# Reshaping a nanobody against a Sutterellaceae 4Fe-4S ferredoxin

The nanobody covers one face of the C-terminal helix of a 4Fe-4S ferredoxin from Sutterellaceae, along with two neighbouring loop regions. The surface mixes small and hydrophobic side chains with histidine and arginine. All structures and binding effects here come from computation, and none is an experimental result.

Target sequence, possibly one domain of the protein: MAMSITEACIGCGVCLPECPNGAIDTDDSGRYFIRFGLCTECLTVHERPRCLSLCPIPQCIEPSQRRTETKEDLLRKVHRIAIHRAFRALDSAEGN

Starting nanobody: QVQLQESGGGLVQAGGSLRLSCAVSGSLSSNNLMGWYRQAPGKQREFVASIFSYGITFYRDSVKGRFTISRDNAKNTVYLQMNSLKPEDTAVYYCNAIPFLYYTTYNDNPYWGQGTQVTVSS

Structure prediction before any mutation:
Amino acid sequence: MAMSITEACIGCGVCLPECPNGAIDTDDSGRYFIRFGLCTECLTVHERPRCLSLCPIPQCIEPSQRRTETKEDLLRKVHRIAIHRAFRALDSAEGN
Amino acid sequence: QVQLQESGGGLVQAGGSLRLSCAVSGSLSSNNLMGWYRQAPGKQREFVASIFSYGITFYRDSVKGRFTISRDNAKNTVYLQMNSLKPEDTAVYYCNAIPFLYYTTYNDNPYWGQGTQVTVSS
């Protein structure tokens, strides 16, 4: 179940460059959030979610309440993200 | 820098088999994904199969049970065994490598091979 950013966030931005999938963004109000579809809980990259380890604010980064994701679900998400990146690079290289 | 060279393509009759190879020169991270894609004339390139450096595999549904991806890390080579080939499998097959060391979107640049033609006649 992906990570989420709570209202405790102070907007310091230390987590942004550390997300392996670029899942951290800002909403229309400028609040930071984590895109559920891009958060793999750092599976295959880190032992624990990197954003959780870095955030200086207590209770700012927590497990999402959206739905439970098994390890197999997260691996499928990792794979889907990788396929999407392969096609983006192809579009850039092929000059379409 | 990484370079990928496909081989093993050719002409085969329906029901036959081919084995594609993708030789990797250069360095990949210890956490990578290798895969095969294909493109038929007039169609978009499509995913076929992939294998993580740790051995976990994924397949396009239409090839499950017929195609097997494997890798030989000592030879730095990825294989696609294609059995029970059908005319609809006719395409140029491309090898792809995706390193998974990824702290920003710029650091995850996939590499593509030049492709090898597979033609399945009825």
């Amino acid at each position: 179940m992906a990570m989420s950013i709570t209202e405790a966030c102070i907007g310091c931005g230390v987590c942004l460059p550390e997300c392996p999938n670029g899942a951290i963004d800002t909403d229309d109000s400028g609040r930071y959030f984590i895109r559920f579809g891009l958060c793999t809980e750092c599976l295959t990259v880190h032992e624990r979610p990197r954003c959780l380890s870095l955030c200086p604010i207590p209770q700012c980064i927590e497990p999402s309440q959206r739905r439970t994701e098994t390890k197999e679900d997260l691996l499928r998400k990792v794979h889907r993200i990788a396929i999407h990146r392969a096609f983006r690079a192809l579009d850039s290289a092929e000059g379409n | 820098q990484v370079q990928l060279q496909e081989s093993g393509g050719g002409l085969v009759q329906a029901g036959g088999s081919l084995r594609l190879s993708c030789a990797v020169s250069g360095s990949l991270s210890s956490n990578n994904l290798m895969g095969w894609y294909r493109q038929a004339p007039g169609k978009q390139r499509e995913f076929v199969a992939s294998i993580f450096s740790y051995g976990i595999t994924f397949y396009r549904d239409s090839v499950k049970g017929r195609f097997t991806i494997s890798r030989d890390n000592a030879k730095n080579t990825v294989y696609l065994q294609m059995n029970s080939l059908k005319p609809e499998d006719t395409a140029v097959y491309y090898c792809n490598a995706i390193p998974f060391l990824y702290y920003t979107t710029y650091n995850d640049n996939p590499y593509w091979g030049q492709g090898t033609q597979v033609t399945v006649s009825s």

Numbering is sequential along each chain and follows no antibody scheme. Every mutation is in the binder, and each design is made from and compared with the reference, the best design so far.

At the start, the binder's Phe47, Ser50, Phe52 and Phe58 surround the target's His79. Framework residues Tyr37, Arg45 and Trp112 meet the target helix farther along, around Phe87 and Leu90, while CDR1 and CDR3 reach the target's loops.

## F58R

F58R, in CDR2, has a strongly negative predicted effect. The original ring lies against the target's Leu75, Arg76 and His79, whereas the arginine variant cannot be placed with confidence. Losing a flat surface and bringing positive charge near Arg76 could both contribute.

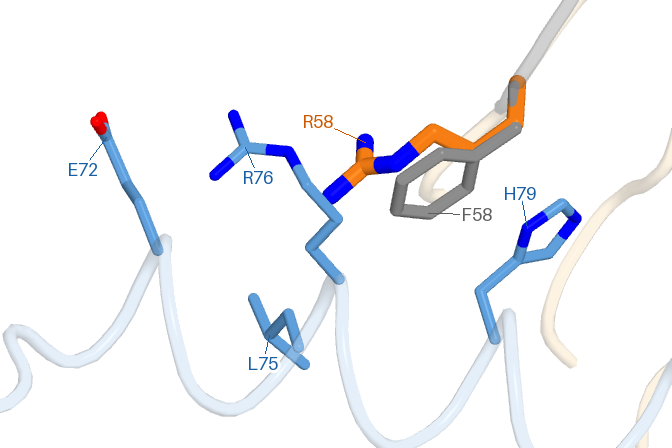
F58R beside the target's Leu75, Arg76 and His79, with the old side chain gray, the new one orange and target residues blue, as in all close-ups. Only one of the repeated predictions is pictured each time, with dashes for its possible hydrogen bonds; the text follows the consensus of the predictions, so the two can differ.

## P110Y

With P110Y, in CDR3, the modelled interface deteriorates. Proline fits against the target's Ala86 and Ala89, and tyrosine leaves no reliable binding mode. Two alanines allow a close approach to the helix, which probably suits a compact residue better.

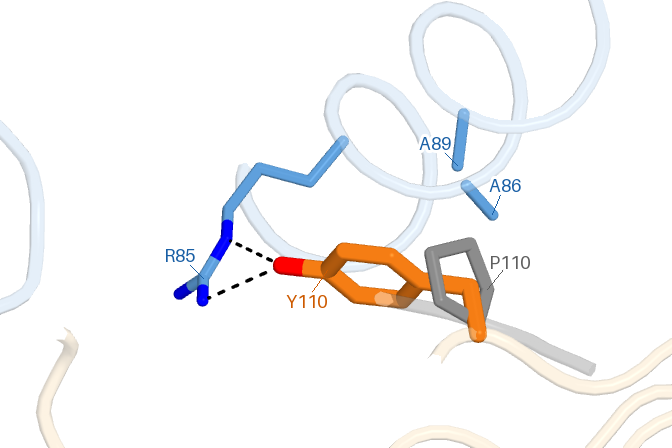
P110Y near the target's Arg85, Ala86 and Ala89.

## F58L

The modelled interface deteriorates sharply with F58L. Again, a complex with the ring against the target's Leu75, Arg76 and His79 gives way to an uncertain one. Leucine is uncharged and hydrophobic, so the flat aromatic face seems to be what matters.

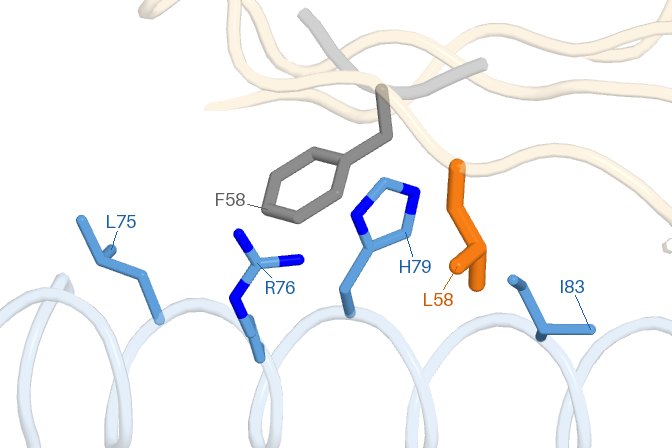
F58L beside the target's Leu75, Arg76, His79 and Ile83.

## S50H, Y102V and Y103I

Together, S50H in CDR2 and Y102V and Y103I in CDR3 have a neutral predicted effect. His50 keeps serine's hydrogen bond to the target's His79 and adds packing there and on Ile83. Val102 gives up the target's Pro20 and only grazes Val45 and His46, while Ile103 loses an already faint contact. The binder's Asn31 also releases the target's Thr44. Gains and losses may cancel, and the starting design remains the reference.

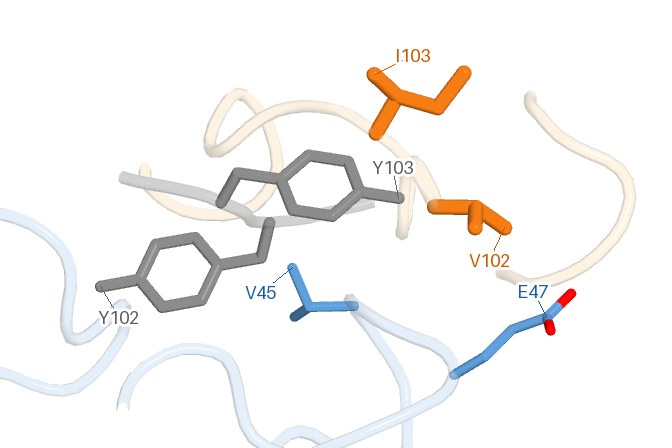
Y102V and Y103I near the target's Val45 and Glu47, with the old binder overlaid on the new pose.

## I56V

I56V, in CDR2, leaves the modelled interface about as it was. Isoleucine only brushes the target's Leu75, and the shorter valine makes no lasting contact, so there appears to be little to lose. The mutation is not kept.

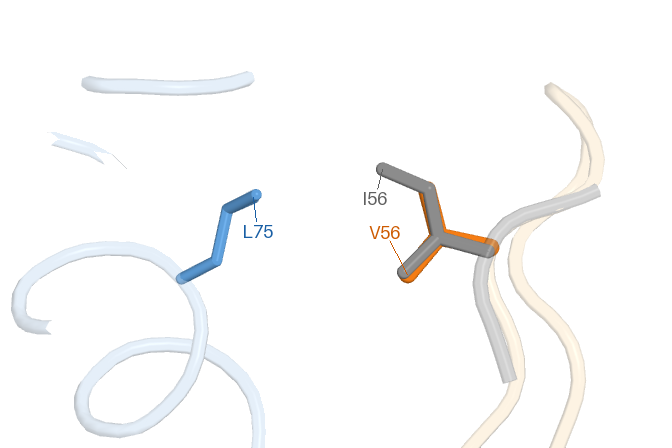
I56V beside the target's Leu75.

## Y54F

For Y54F, also in CDR2, the predicted effect is positive. Tyrosine has no consistent partner, but phenylalanine settles against the target's Thr44 and Leu75. Without a hydroxyl to keep solvated, the ring can plausibly sit closer to these methyl-bearing side chains. The binder's Leu33 also gains packing on the target's His79. This design becomes the reference.

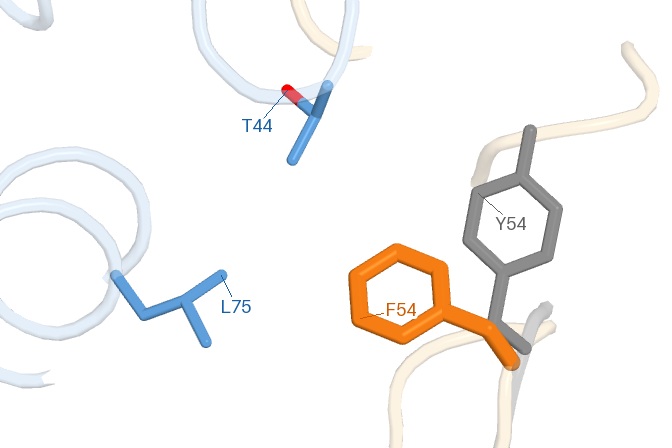
Y54F with the target's Thr44 and Leu75.

## L101E

L101E, in CDR3, makes no appreciable difference to the prediction. Leucine touches the target's Thr44, while glutamate finds no stable partner. The binder's Phe100 takes up contact with the target's Thr44 and Val78, perhaps compensating. The reference stands.

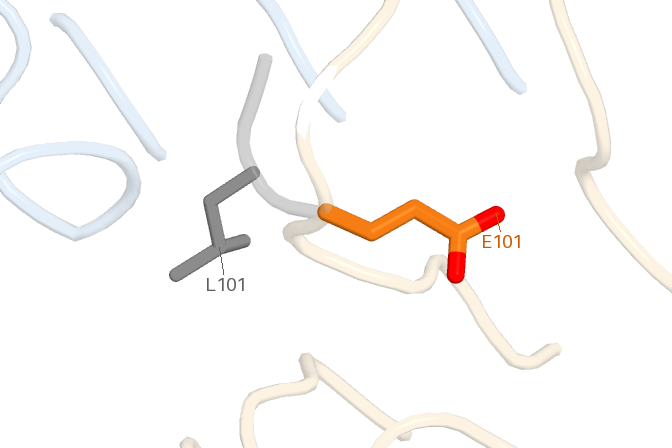
L101E, with the old binder overlaid on the new pose and no target residue near enough to draw.

## D108N

The predicted effect of D108N, in CDR3, is neutral. Aspartate's salt bridge to the target's Arg85 is replaced by a hydrogen bond from the asparagine's backbone. The charge pair seems dispensable, as exposed ones often are. Asp108 stays in the reference.

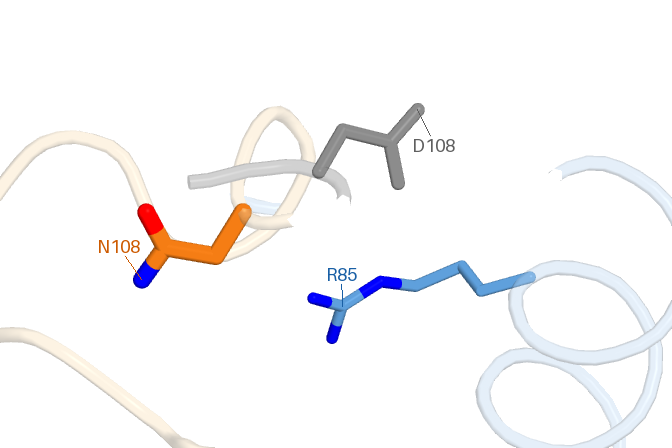
D108N beside the target's Arg85.

## D108W

With D108W, the modelled interface neither improves nor deteriorates. Tryptophan trades the salt bridge for broad packing on the target's Asn21, Val78, Ile81, Ala82 and Arg85, while the binder's Phe52 and Leu101 lose contacts. There is evidently room for a large ring, but no net predicted gain, and it is not retained.

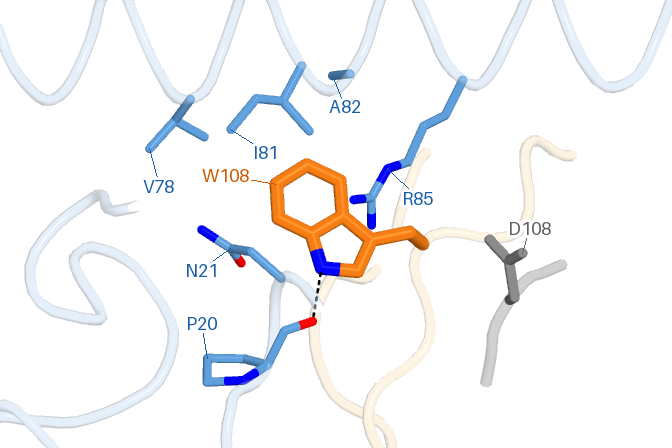
D108W among the target's Asn21, Val78, Ile81, Ala82 and Arg85, with the old binder overlaid on the new pose.

## S50R, F54Y and I56F

Combining S50R, F54Y and I56F in CDR2 has a strongly negative predicted effect. In the reference, Ser50 hydrogen-bonds to the target's His79, Phe54 touches Thr44 and Leu75, and Ile56 rests on Leu75. The variant has no dependable pose. Tyr54 is compatible with a pose in the starting design, so crowding by the two larger residues is a reasonable suspicion, though neither is tested alone.

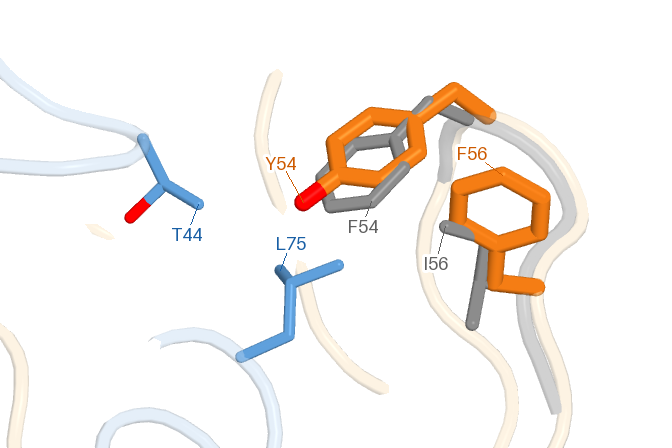
F54Y and I56F near the target's Thr44 and Leu75, with the variant overlaid on the earlier pose.

## N96L

The modelled interface improves with N96L, at the base of CDR3. Asparagine scarcely reaches the target's Ala86, whereas leucine packs against it, a better chemical match for a methyl group. The binder also shifts: its Tyr37 gains the target's Leu90 and its Arg45 forms a salt bridge with Asp91, while several CDR3 contacts rearrange. The benefit may come from this reseating as well as the local fit. This is the new reference, carrying Y54F and N96L.

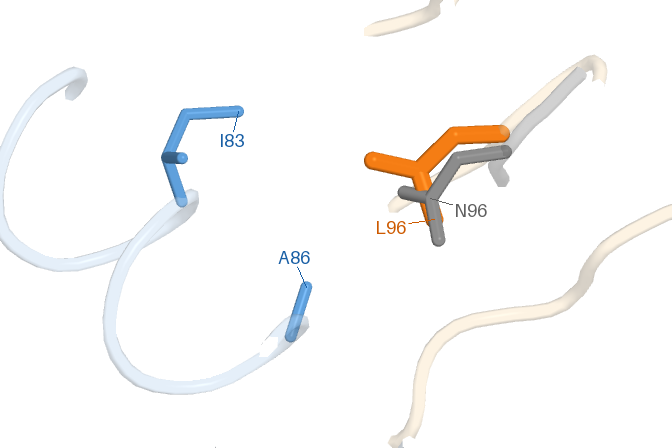
N96L beside the target's Ile83 and Ala86.

## F58Y, Y102S and T104Y

F58Y, Y102S and T104Y together make the modelled interface deteriorate markedly. Tyr58 keeps the ring's contacts with the target's Arg76 and His79, and Tyr104 moves from Glu18 to the target's Cys19–Gly22 stretch and Arg85. Ser102, however, replaces tyrosine's hydrogen bonds to the target's Glu18 and Arg50, and its packing on His46, with a backbone bond to His46. Framework packing on the target's Phe87 and Leu90 also thins. No single cause can be assigned.

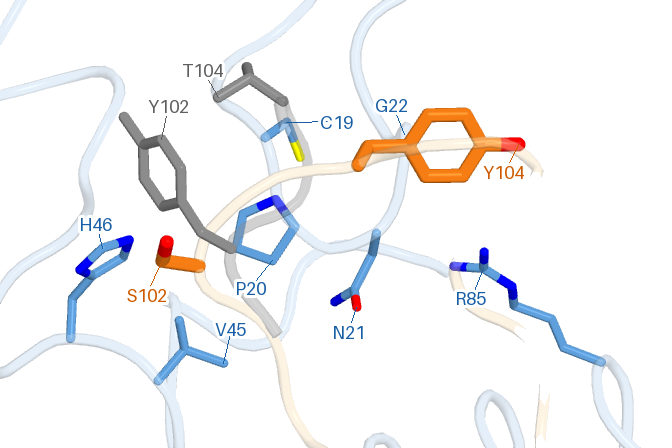
T104Y and Y102S near the target's Cys19–Gly22, His46 and Arg85, with the old binder overlaid on the new pose.

## L33Q

For L33Q, in CDR1, the predicted effect is large and negative. Leucine rests on the target's His79, while glutamine makes only glancing contact with Ala82. The binder shifts, losing the bond from its Asn31 to the target's Thr44 and some framework packing on Phe87 and Leu90. A polar amide probably sits poorly in this central spot.

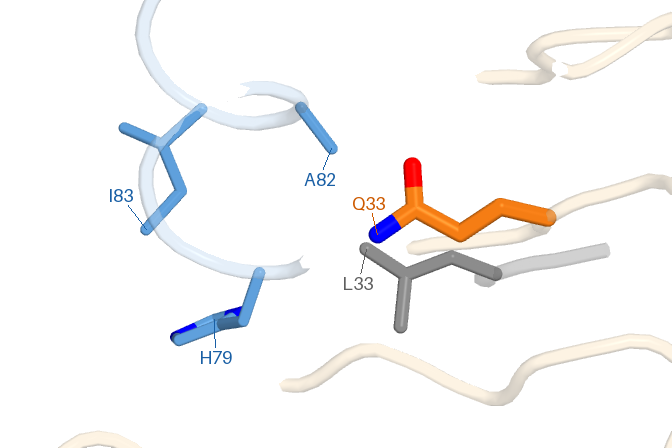
L33Q near the target's His79, Ala82 and Ile83.

## I98M, Y103S and T104S

The CDR3 mutations I98M, Y103S and T104S have a negative predicted effect. Met98 keeps the target's Ala82 but exchanges Ala86 for Arg85. Ser103 swaps ring packing on the target's Cys19 and Pro20 for a backbone bond to Pro20, and Ser104 loses Glu18. The pose moves, breaking the salt bridge between the binder's Arg45 and the target's Asp91. Poorer packing on both helix and loop may be responsible.

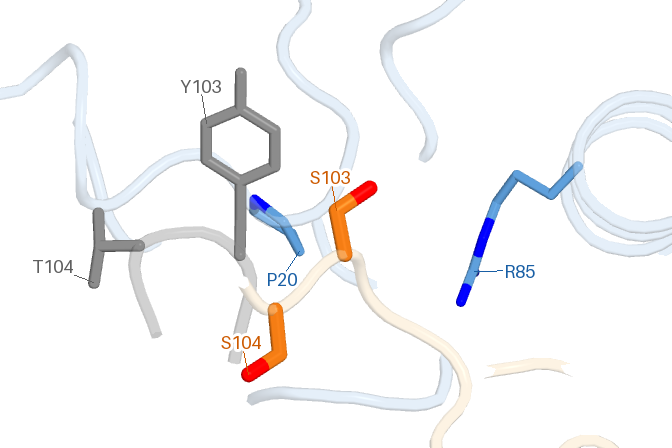
Y103S and T104S near the target's Pro20 and Arg85, with the old binder overlaid on the new pose.

## N31H, Y102W and T104L

With N31H in CDR1 and Y102W and T104L in CDR3, the modelled interface deteriorates. Asn31 bonds to the backbone of the target's Thr44, Tyr102 bonds to Glu18 and Arg50, and Thr104 touches Glu18. None of the replacements holds a contact. The larger side chains apparently cannot reproduce this polar fit, though their separate costs are unknown.

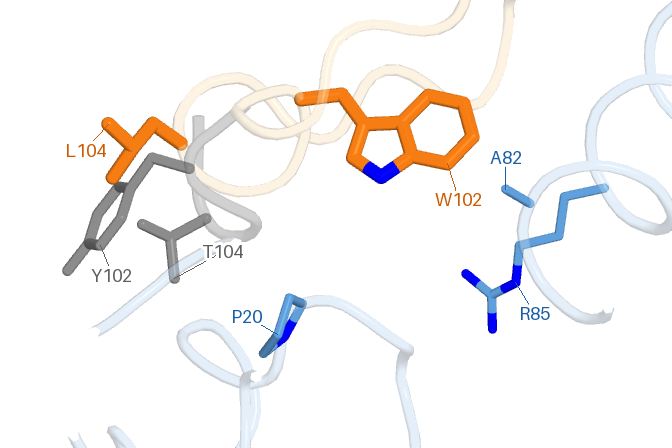
Y102W and T104L near the target's Pro20, Ala82 and Arg85, with the old binder overlaid on the new pose.

## F58Y, T104Y and D108Y

The predicted effect of F58Y, T104Y and D108Y together is positive. Tyr58 preserves the ring's packing and adds a hydrogen bond to the backbone of the target's Arg76. Tyr104 moves from the target's Glu18 onto Pro17, and Tyr108 bonds to Asn21, where aspartate by now only skims Arg85. The binder's Tyr102 gains the target's Cys19 and Pro20.

F58Y and T104Y also occur in the much poorer design with Y102S, so keeping Tyr102, adding Tyr108, or both must account for the contrast. All three mutations enter the reference.

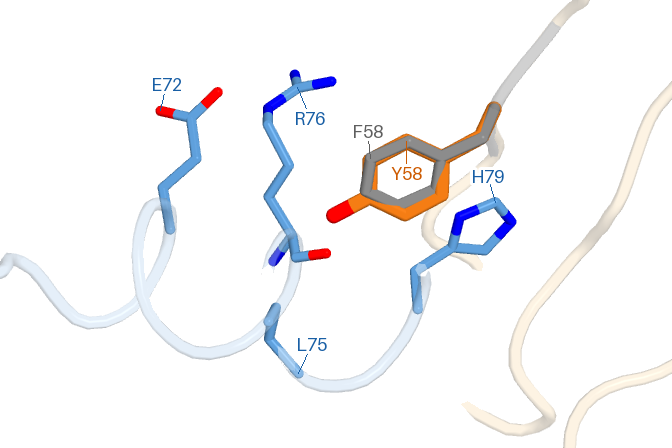
F58Y beside the target's Leu75, Arg76 and His79.

## Y106L

Y106L, in CDR3, leaves the modelled interface essentially level. Tyrosine lies on the target's Asn21 and Gly22 and bonds through its backbone to Arg85, and leucine retains none of this. The binder's Tyr104 picks up the target's Pro20 and Gly22, possibly covering the loss. Tyr106 is kept.

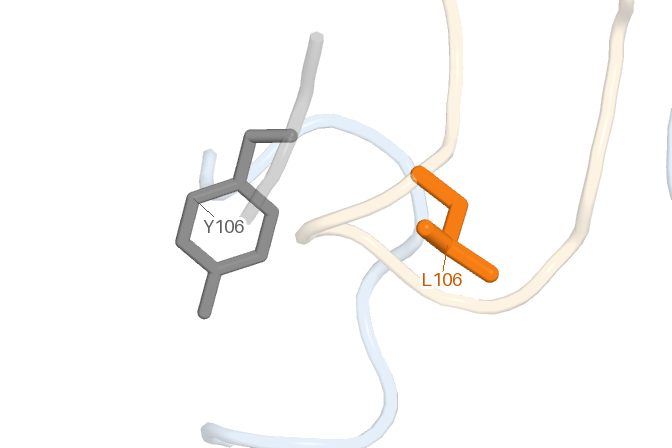
Y106L, with the old binder overlaid on the new pose and no target residue near enough to draw.

## F100L

The predicted effect of F100L, in CDR3, is negligible. Phenylalanine spans the target's Thr44, Val78 and Ala82, while leucine only brushes Thr44 and Val45. The binder's Tyr58 also loses its hydrogen bond. Despite new CDR3 contacts with the target's His46 and Asn21, the contacts do not readily explain this tolerance. The reference is unchanged.

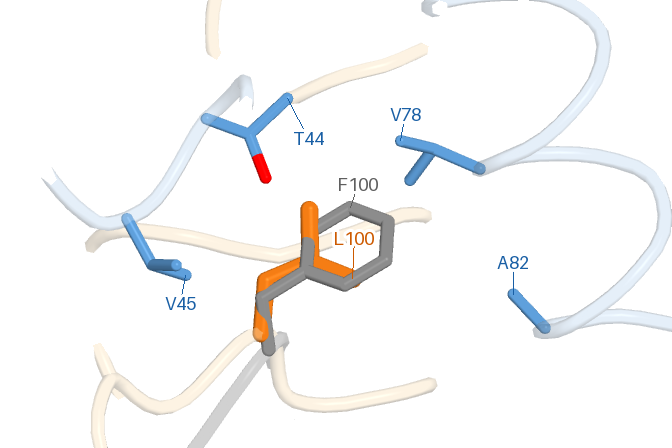
F100L among the target's Thr44, Val45, Val78 and Ala82.

## F54I, Y58T and Y104N

The modelled interface deteriorates severely with F54I, Y58T and Y104N. These remove rings from the target's Thr44 and Leu75, from Arg76 and His79, and from Pro17, respectively, and no convincing complex emerges. The result fits the apparent need for an aromatic residue at binder position 58, though all three may contribute.

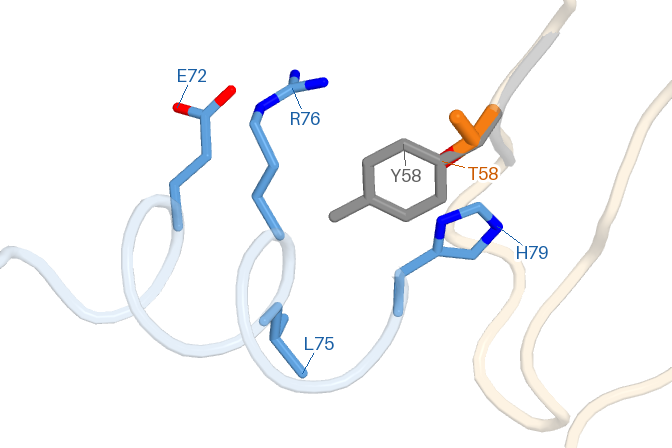
Y58T near the target's Leu75, Arg76 and His79, with the variant overlaid on the earlier pose.

## The best design

The best design carries Y54F, F58Y, N96L, T104Y and D108Y. Its predicted binding is far better than that of the start, although the modelled interface is only moderately confident.

Final sequence: QVQLQESGGGLVQAGGSLRLSCAVSGSLSSNNLMGWYRQAPGKQREFVASIFSFGITYYRDSVKGRFTISRDNAKNTVYLQMNSLKPEDTAVYYCLAIPFLYYYTYNYNPYWGQGTQVTVSS

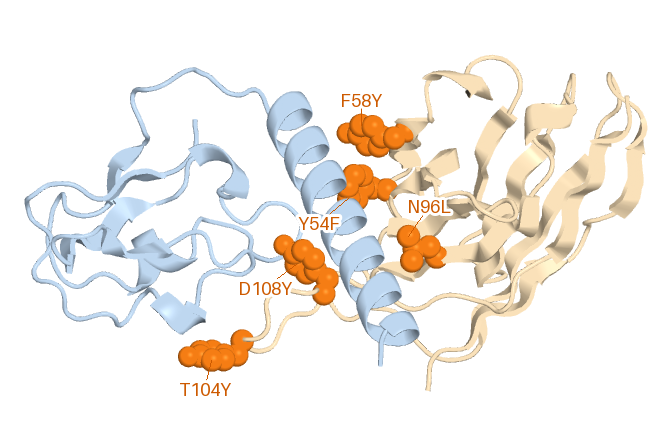
The final complex, with the target pale blue, the binder pale orange and side chains that differ from the start as orange spheres.

## What the predictions favor

The target's His79 and its neighbours appear to anchor the interface. The predictions favor an aromatic ring at binder position 58, leucine at 33, and phenylalanine at 54 against the target's Thr44 and Leu75. Beside the target's Ala86, they favor leucine at 96 and the compact Pro110. The better designs also preserve framework packing on the target's Phe87 and Leu90.

Along the target's Pro17–Gly22 stretch, the favored binder has tyrosines at 102, 104 and 108, offering both flat surfaces and hydroxyls, although their support comes from combined mutations. Binder positions 56, 100, 101 and 106 tolerate the single substitutions tried, and position 108 needs no negative charge.

The changes to avoid, on these predictions, are removing the ring at 58, putting a polar side chain at 33, adding bulk at 110 and, less certainly, enlarging 50 and 56 together.